Fitting a nanobody to a prolyl-tRNA synthetase associated domain

How does a binder grip a surface that is partly greasy and partly charged? This site on the prolyl-tRNA synthetase associated domain-containing protein of Companilactobacillus halodurans mixes prolines, tyrosines and a leucine with acidic and basic residues. Covering nonpolar groups is generally favorable, but stripping water from neighboring charges has a cost.

The target sequence is: MNPAERVQEKLTELKIPFEMIEHPPVYTAKEADLYIDRPCVKTKSLFLTDNKKRDFYLVFMADEKKLDMKNFAQIVNQRHLKFASEDALWEKLKLKPGFVSVFGLLNNQSKDVQVYFEKDIVGNLPLTFHPNDNTKTIFIGCEGLFKFLTSLGFEYQLFQI

The starting nanobody is: QVQLQESGGGLVQPGGSLRLSCAASGRISSLNVMSWFRQAPGKEREFVAVALDIGDRTFYADSVQGRFTVSRDDAKNTVYLQMNSLKPEDTAVYYCAIYMKVRNHRLKVYWGQGTQVTVSA

In silico complex, binder last:
Amino acid sequence: MNPAERVQEKLTELKIPFEMIEHPPVYTAKEADLYIDRPCVKTKSLFLTDNKKRDFYLVFMADEKKLDMKNFAQIVNQRHLKFASEDALWEKLKLKPGFVSVFGLLNNQSKDVQVYFEKDIVGNLPLTFHPNDNTKTIFIGCEGLFKFLTSLGFEYQLFQI
Amino acid sequence: QVQLQESGGGLVQPGGSLRLSCAASGRISSLNVMSWFRQAPGKEREFVAVALDIGDRTFYADSVQGRFTVSRDDAKNTVYLQMNSLKPEDTAVYYCAIYMKVRNHRLKVYWGQGTQVTVSA
């Protein structure tokens, strides 16, 4: 079963509403925007860790904003944060660069990735994510997304920039 | 509305080359994406190559990377697929597709009728 089918199957099992579009591969938000044809929140996904590589953070925020790494480090009680390596991304989420998605948490069996959402992306418009396949984009409401996370056993936190 | 006409398919020996063309007619938006897909018997349609209208960017499926080249001639609303070093597994019906936003900013995908490529000894 390919990665996108696993995501769709899980959402269907949980009775979570979603829409999906298919498109050629995309690697950036600007490329994906060529195909997005309905109101949604434009987000970006960041995969971060501390210097000792003990804690891992999957962070979702508005695409147009820039994350202040020092400020976010204070929010999560760390001295310093950096982007996680490609090897860590593969180890924790089974994803390659350009594929970072909330749905990668299906592959995080140890449940050791901490999930954060910037408050400004949480609202009545759907969010977009690849279903671990950059030829597809899923539109999912925040209520459904949070149900997805809690059903997998993940907690999530909101934060303000 | 948009119509797509593929041409250039045929029978070729392993290691040979073919050049596919796909001409789009009708009302074509200035921002569009032209791509190639293929479908082998008994298999699902799969992505082959895409030419974006931004930055002259192209992307390829892993199975054809380095052997196929996609290009476009915007004056003719035509996309090409140069296929080199063809293998029997490249045998399929090749479809072109154009992605564009139409009235009310809705995404539409238009497909051609397909052209058969057969690679056999």

All structures and outcomes here are computed, not measured. Each round is compared with the reference, the best design so far, which is initially the starting nanobody. Replacements are always in the binder.

What does F59V + Y99D do? The design ranks far lower. In the reference, binder Phe59 rests against target Tyr27 and Glu31, while binder Tyr99 covers target His23, Pro24 and Tyr35. The variant cannot be placed reliably, so its contacts are unknown. Losing both aromatic rings is a plausible cause.

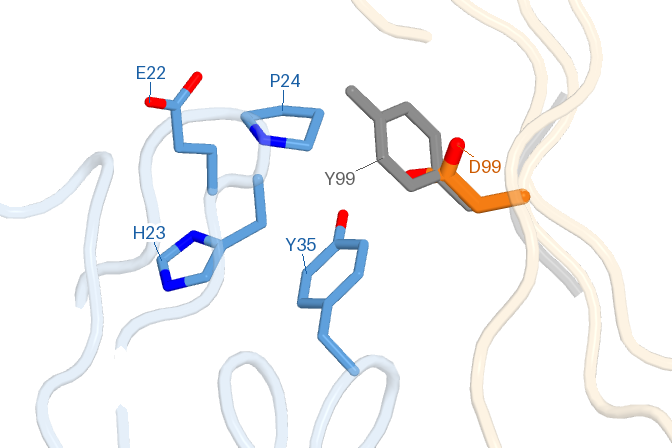
Y99D is overlaid on the reference pose near target His23, Pro24 and Tyr35, with the old side chain gray, the new one orange and target residues blue. These views use one predicted model apiece and draw its polar contacts as dashes; some don't hold up in repeat predictions, and the text doesn't count them.

How does V50W + L107M fare? It also ranks far lower. Binder Val50 originally touches target Pro24, and binder Leu107 lies against target Tyr35 and Asp37. No dependable arrangement emerges for the variant. Tryptophan may be too large for the valine's space, although the methionine could share the blame.

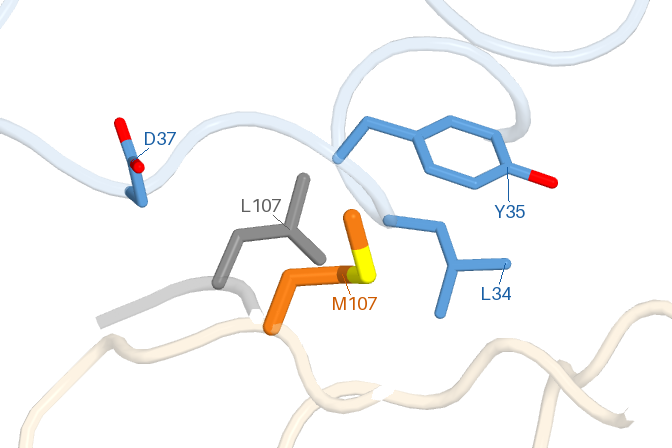
L107M is shown with target Leu34, Tyr35 and Asp37.

What about L31W + L107H? This pair ranks far below the reference. Binder Leu31 contacts target Leu34, and binder Leu107 supplements its packing with a hydrogen bond from its backbone to target Asp37. Rigid rings may fit these spots less well than leucines, but the variant's position is too uncertain to tell.

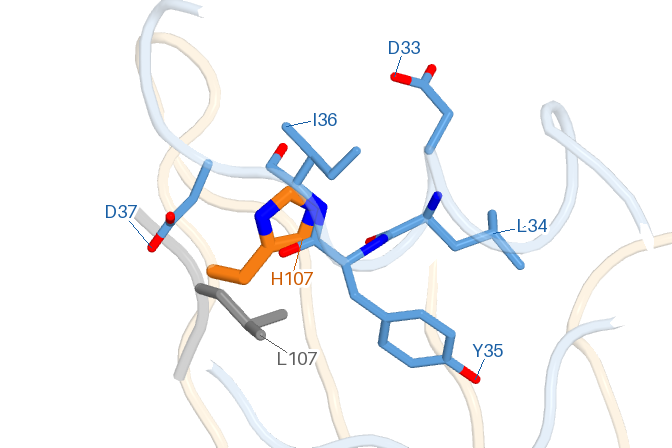
L107H is superimposed on the reference pose beside target Tyr35, Ile36 and Asp37.

What follows from R106L + L107A, both in CDR3? The design ranks higher and becomes the reference. Binder Arg106 only grazes target Asp37, whereas Leu106 settles against target Asp37 and Arg38. Binder Ala107 keeps the contact with target Tyr35 and trades the bond to Asp37 for a backbone-to-backbone hydrogen bond with target Ile36. Elsewhere, binder Phe37 reaches target Pro24, and binder Lys101 gains a salt bridge to target Asp33. A smaller residue at 107 may let the backbones fit together better, though neither replacement is tested alone.

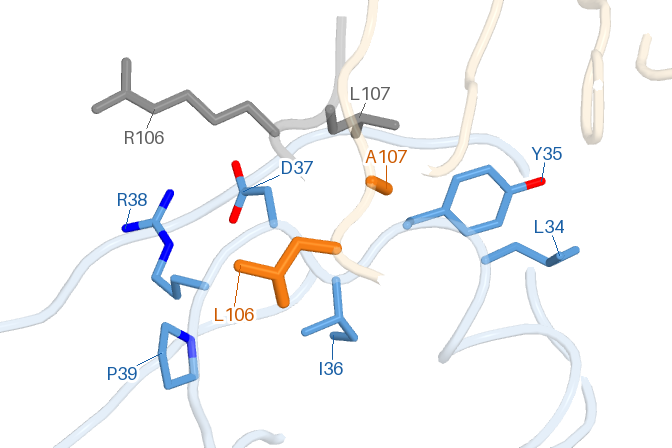
R106L + L107A appears with target Tyr35, Ile36, Asp37 and Arg38.

Where does I54M + K101Y land? Far lower in the ranking. In the reference, binder Ile54 touches target Leu34, and binder Lys101 engages both the backbone and the carboxylate of target Asp33. Tyrosine cannot supply that salt bridge, which may matter, but there is no trustworthy model of the new contacts.

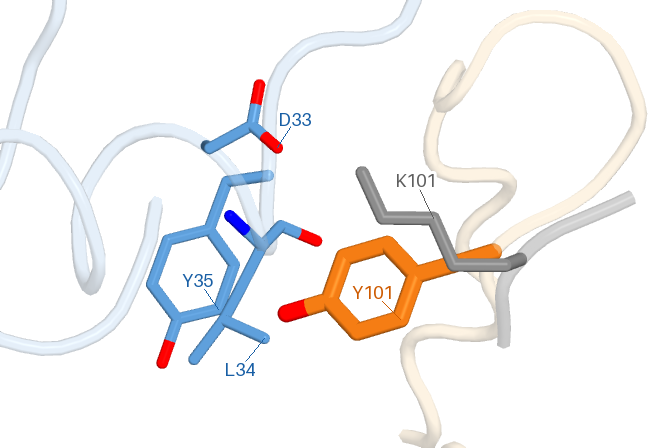
K101Y is laid onto the reference pose near target Asp33, Leu34 and Tyr35.

How does I54A + Y99G compare? It ranks far lower. Binder Ile54 meets target Leu34, while binder Tyr99 lies across target His23, Pro24 and Tyr35 and hydrogen bonds to the backbone of target Glu22. The variant's placement is unresolved. Both replacements probably remove useful packing surface, and glycine may also loosen CDR3.

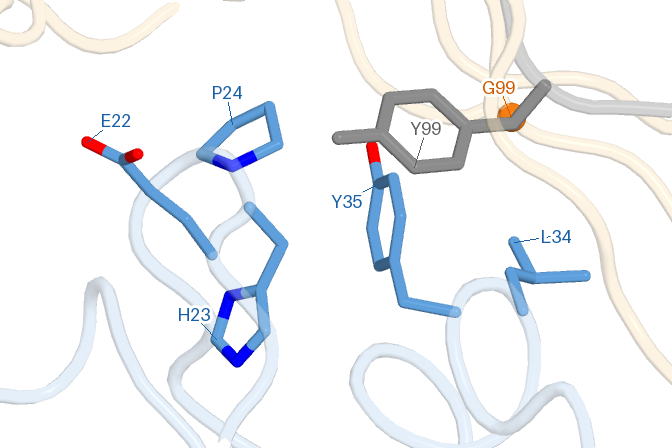
Y99G is shown among target Glu22, His23, Pro24 and Tyr35.

What happens with L52Y + R103K? The pair ranks higher, and both replacements are carried forward. In CDR2, binder Leu52 touches only target Leu34. Tyr52 extends to target Glu31 and Tyr35 as well, and hydrogen bonds to target Tyr35 and the Pro25 backbone. A ring tipped with a hydroxyl seems suited to this mixed surface. Binder position 103 makes no lasting contact before or after, though an indirect contribution remains possible. Meanwhile, binder Phe37 leaves target His23, binder Arg45 loses a salt bridge to target Glu22, and binder Glu44 escapes the like charge of target Glu5.

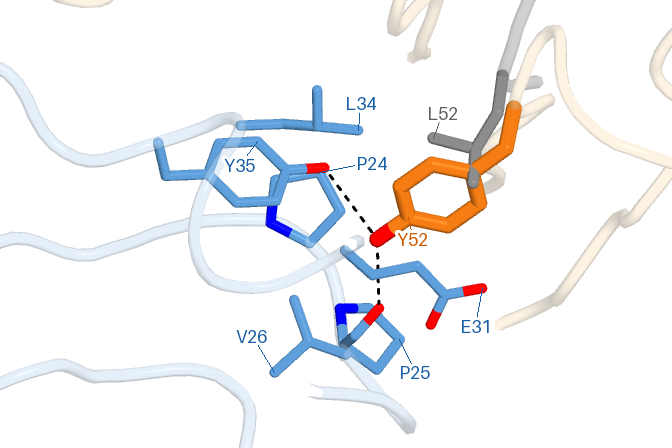
L52Y is drawn with target Pro25, Glu31, Leu34 and Tyr35.

And K101Y + A107V? This round ranks far lower. In the current reference, binder Lys101 leans on target Leu34, and binder Ala107 sits against target Tyr35 while bonding to the target's Ile36 backbone. Branched valine could disturb that pairing, but the tyrosine could equally be responsible, and the variant yields no reliable complex.

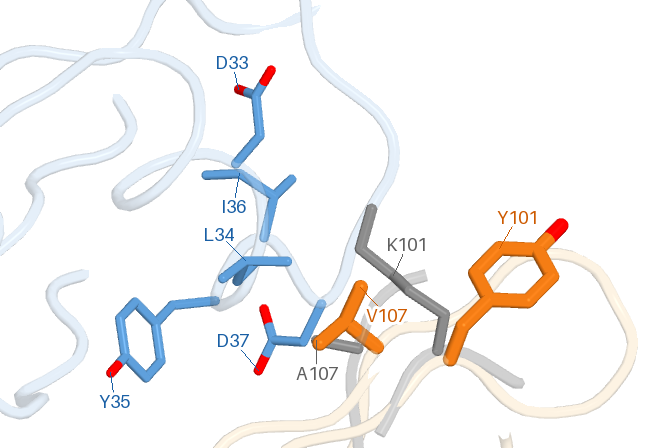
K101Y + A107V is overlaid on the reference pose along target Asp33 through Asp37.

What is the effect of Y99D + L106D? The ranking falls far lower. Binder Tyr99 normally covers target Pro24 and Tyr35, and binder Leu106 lies beside target Asp37 and Arg38. The new contacts cannot be assigned, but the aspartates probably sacrifice packing while bringing negative charge to an already acidic site.

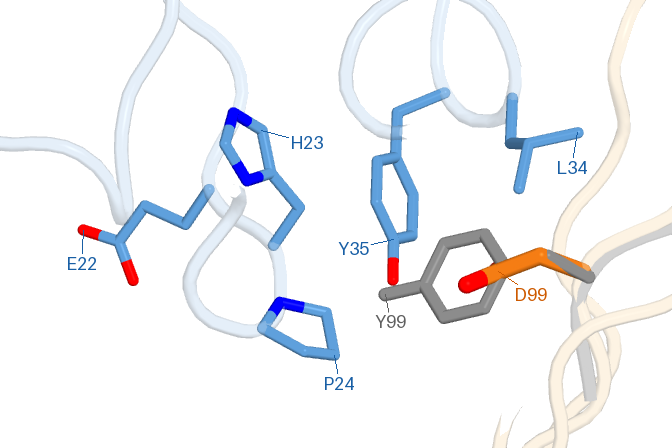
Y99D is superimposed on the reference pose near target Glu22, Pro24 and Tyr35.

How does Y99E + L106I do at the same positions? It too ranks far lower, with no credible placement. Isoleucine keeps binder position 106 nonpolar, whereas glutamate cannot reproduce a ring's fit against target Pro24 and Tyr35. Every variant lacking binder Tyr99 has fallen sharply, which suggests that it matters, although each carries a second replacement.

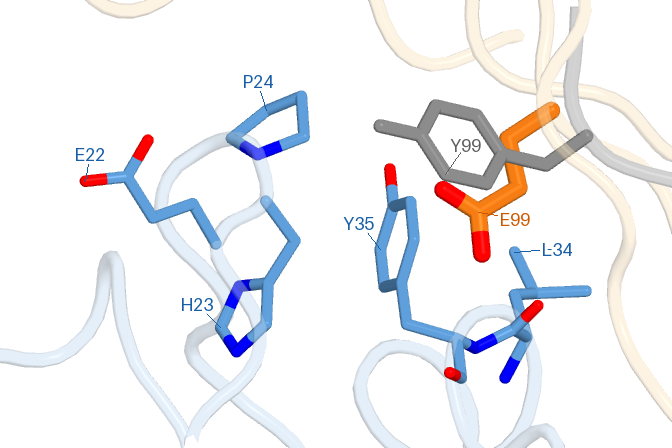
Y99E appears beside target Glu22, Pro24 and Tyr35.

What comes of D53N + G55T in CDR2? The result ranks higher and is the new reference. Neither original residue contacts the target consistently, nor does binder Asn53. Binder Thr55, however, nestles against target Glu31 and hydrogen bonds to it. Binder Ile54, Arg57 and Phe59 gain contacts with target Lys30, Tyr27 and Pro25, respectively, while binder Asn32 and Tyr52 part from target Leu34. The new hydrogen bond and the removal of a negative charge may both help.

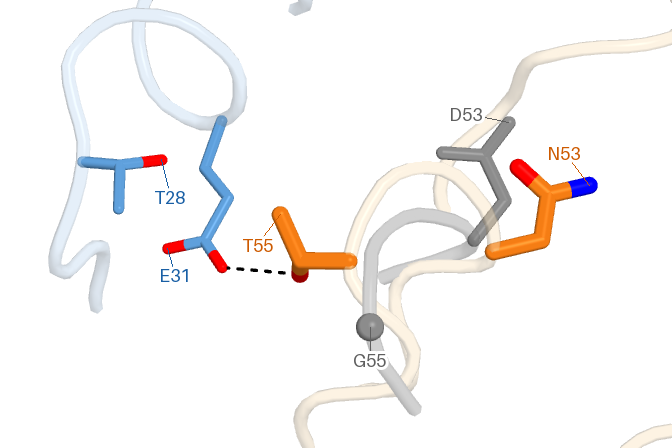
D53N + G55T is shown near target Thr28 and Glu31, with the old binder laid onto the new pose.

Where does V33T + F59K rank? Far lower than the reference. Binder Val33 fits against target Leu34 and Tyr35, which the more polar Thr33 merely brushes. Binder Phe59 spans target Pro25, Val26 and Tyr27, but Lys59 retains only Tyr27. Thinner nonpolar contact at both positions is the likely explanation.

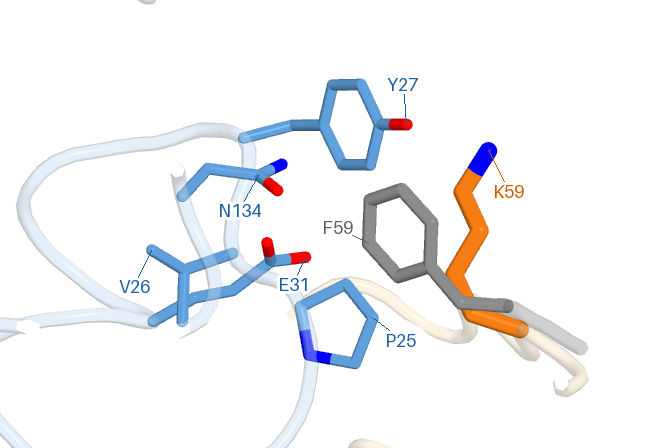
F59K is drawn with target Pro25, Val26 and Tyr27.

What does S35D + R57D bring? A lower rank. Binder Ser35 hardly reaches target Pro24, while Asp35 contacts it and hydrogen bonds to target Tyr35. Binder Arg57, though, gives up its contact with target Tyr27 and its salt bridge to target Glu31, leaving Asp57 beside a like charge. That reversal plausibly outweighs the gains, including added packing by binder Tyr52 and Leu106.

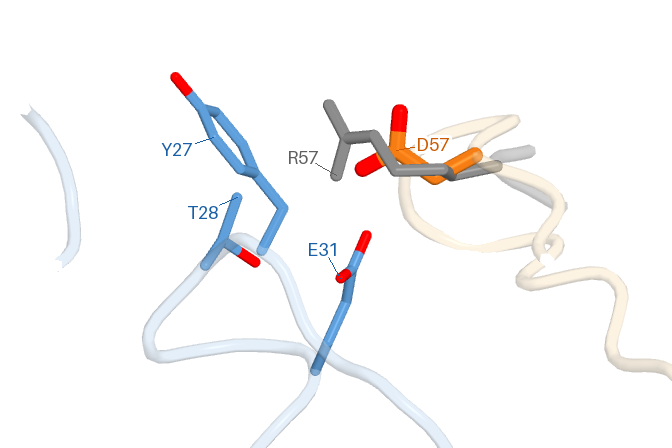
R57D is shown with target Tyr27, Thr28 and Glu31.

How does S35E + I54A turn out? It ranks far lower. Unlike serine, binder Glu35 presses against target Pro24 and Tyr35 and hydrogen bonds to the latter. Yet binder Phe37 and Tyr99 lose target Pro24, and binder Phe47 loses target Pro25. Shortening binder Ile54 also removes its contact with target Lys30. Binder Leu106 gains target Pro39, but the disrupted aromatic packing appears to count for more.

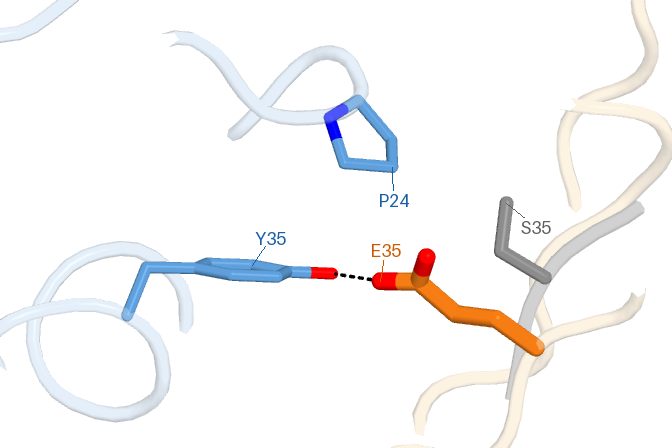
S35E appears next to target Pro24 and Tyr35.

What results from V33M + F59Y? The design ranks lower, so the reference stands. Binder Met33 touches target Leu34 and Tyr35, as valine does, and binder Tyr52 regains target Leu34. Binder Tyr59 keeps target Tyr27 and hydrogen bonds to target Glu31, but leaves target Pro25 and Val26. Binder Arg57 loses both its contact with target Tyr27 and its salt bridge to Glu31, so the new hydroxyl may compete for that carboxylate.

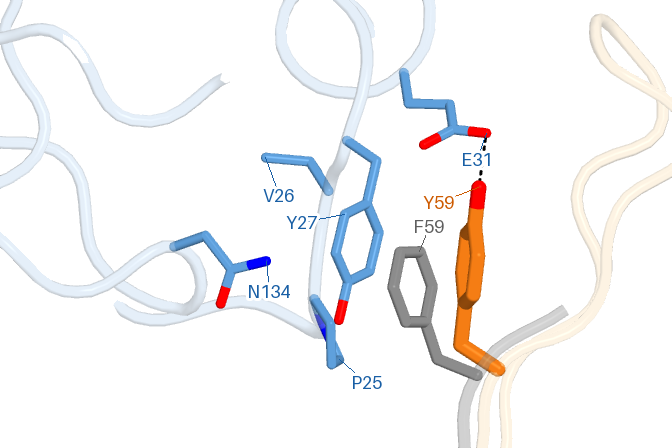
F59Y is shown among target Pro25, Val26, Tyr27 and Glu31.

The best design overall carries L52Y + D53N + G55T + R103K + R106L + L107A. It ranks far higher than the start, and its interface is predicted with confidence.

Its sequence is: QVQLQESGGGLVQPGGSLRLSCAASGRISSLNVMSWFRQAPGKEREFVAVAYNITDRTFYADSVQGRFTVSRDDAKNTVYLQMNSLKPEDTAVYYCAIYMKVKNHLAKVYWGQGTQVTVSA

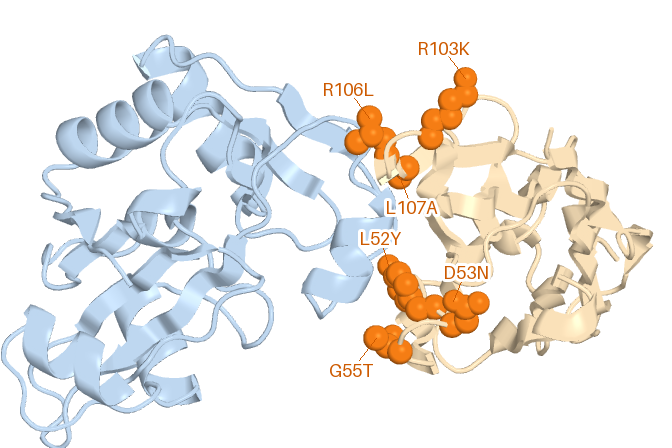
The whole final complex shows the target in pale blue and the binder in pale orange, with side chains that differ from the start as orange spheres.

The predictions favor nonpolar and aromatic cover over the target's prolines and tyrosines. Binder Phe37, Phe47, Val50 and Tyr99 gather around target Pro24, binder Val33 meets target Leu34 and Tyr35, and binder Phe59 spans target Pro25 to Tyr27. Tyrosine at binder position 52 combines packing with hydrogen bonds, and binder Ile54 rests on target Lys30.

For the acidic residues, they favor hydrogen bond donors and positive charges: binder Thr55 and Arg57 at target Glu31, and binder Lys101 at target Asp33, despite nearby target Lys42. They also favor leucine at binder position 106 together with a small alanine at 107, whose backbone pairs with target Ile36.

Since replacements come in pairs, the cautions are inferences. The predictions argue against acids at binder positions 35, 57, 99 and 106, against larger side chains at 50 and 107, and against replacing Phe59, Tyr99 or Lys101. An added hydrogen bond appears worthwhile here only when the main aromatic packing and salt bridges survive.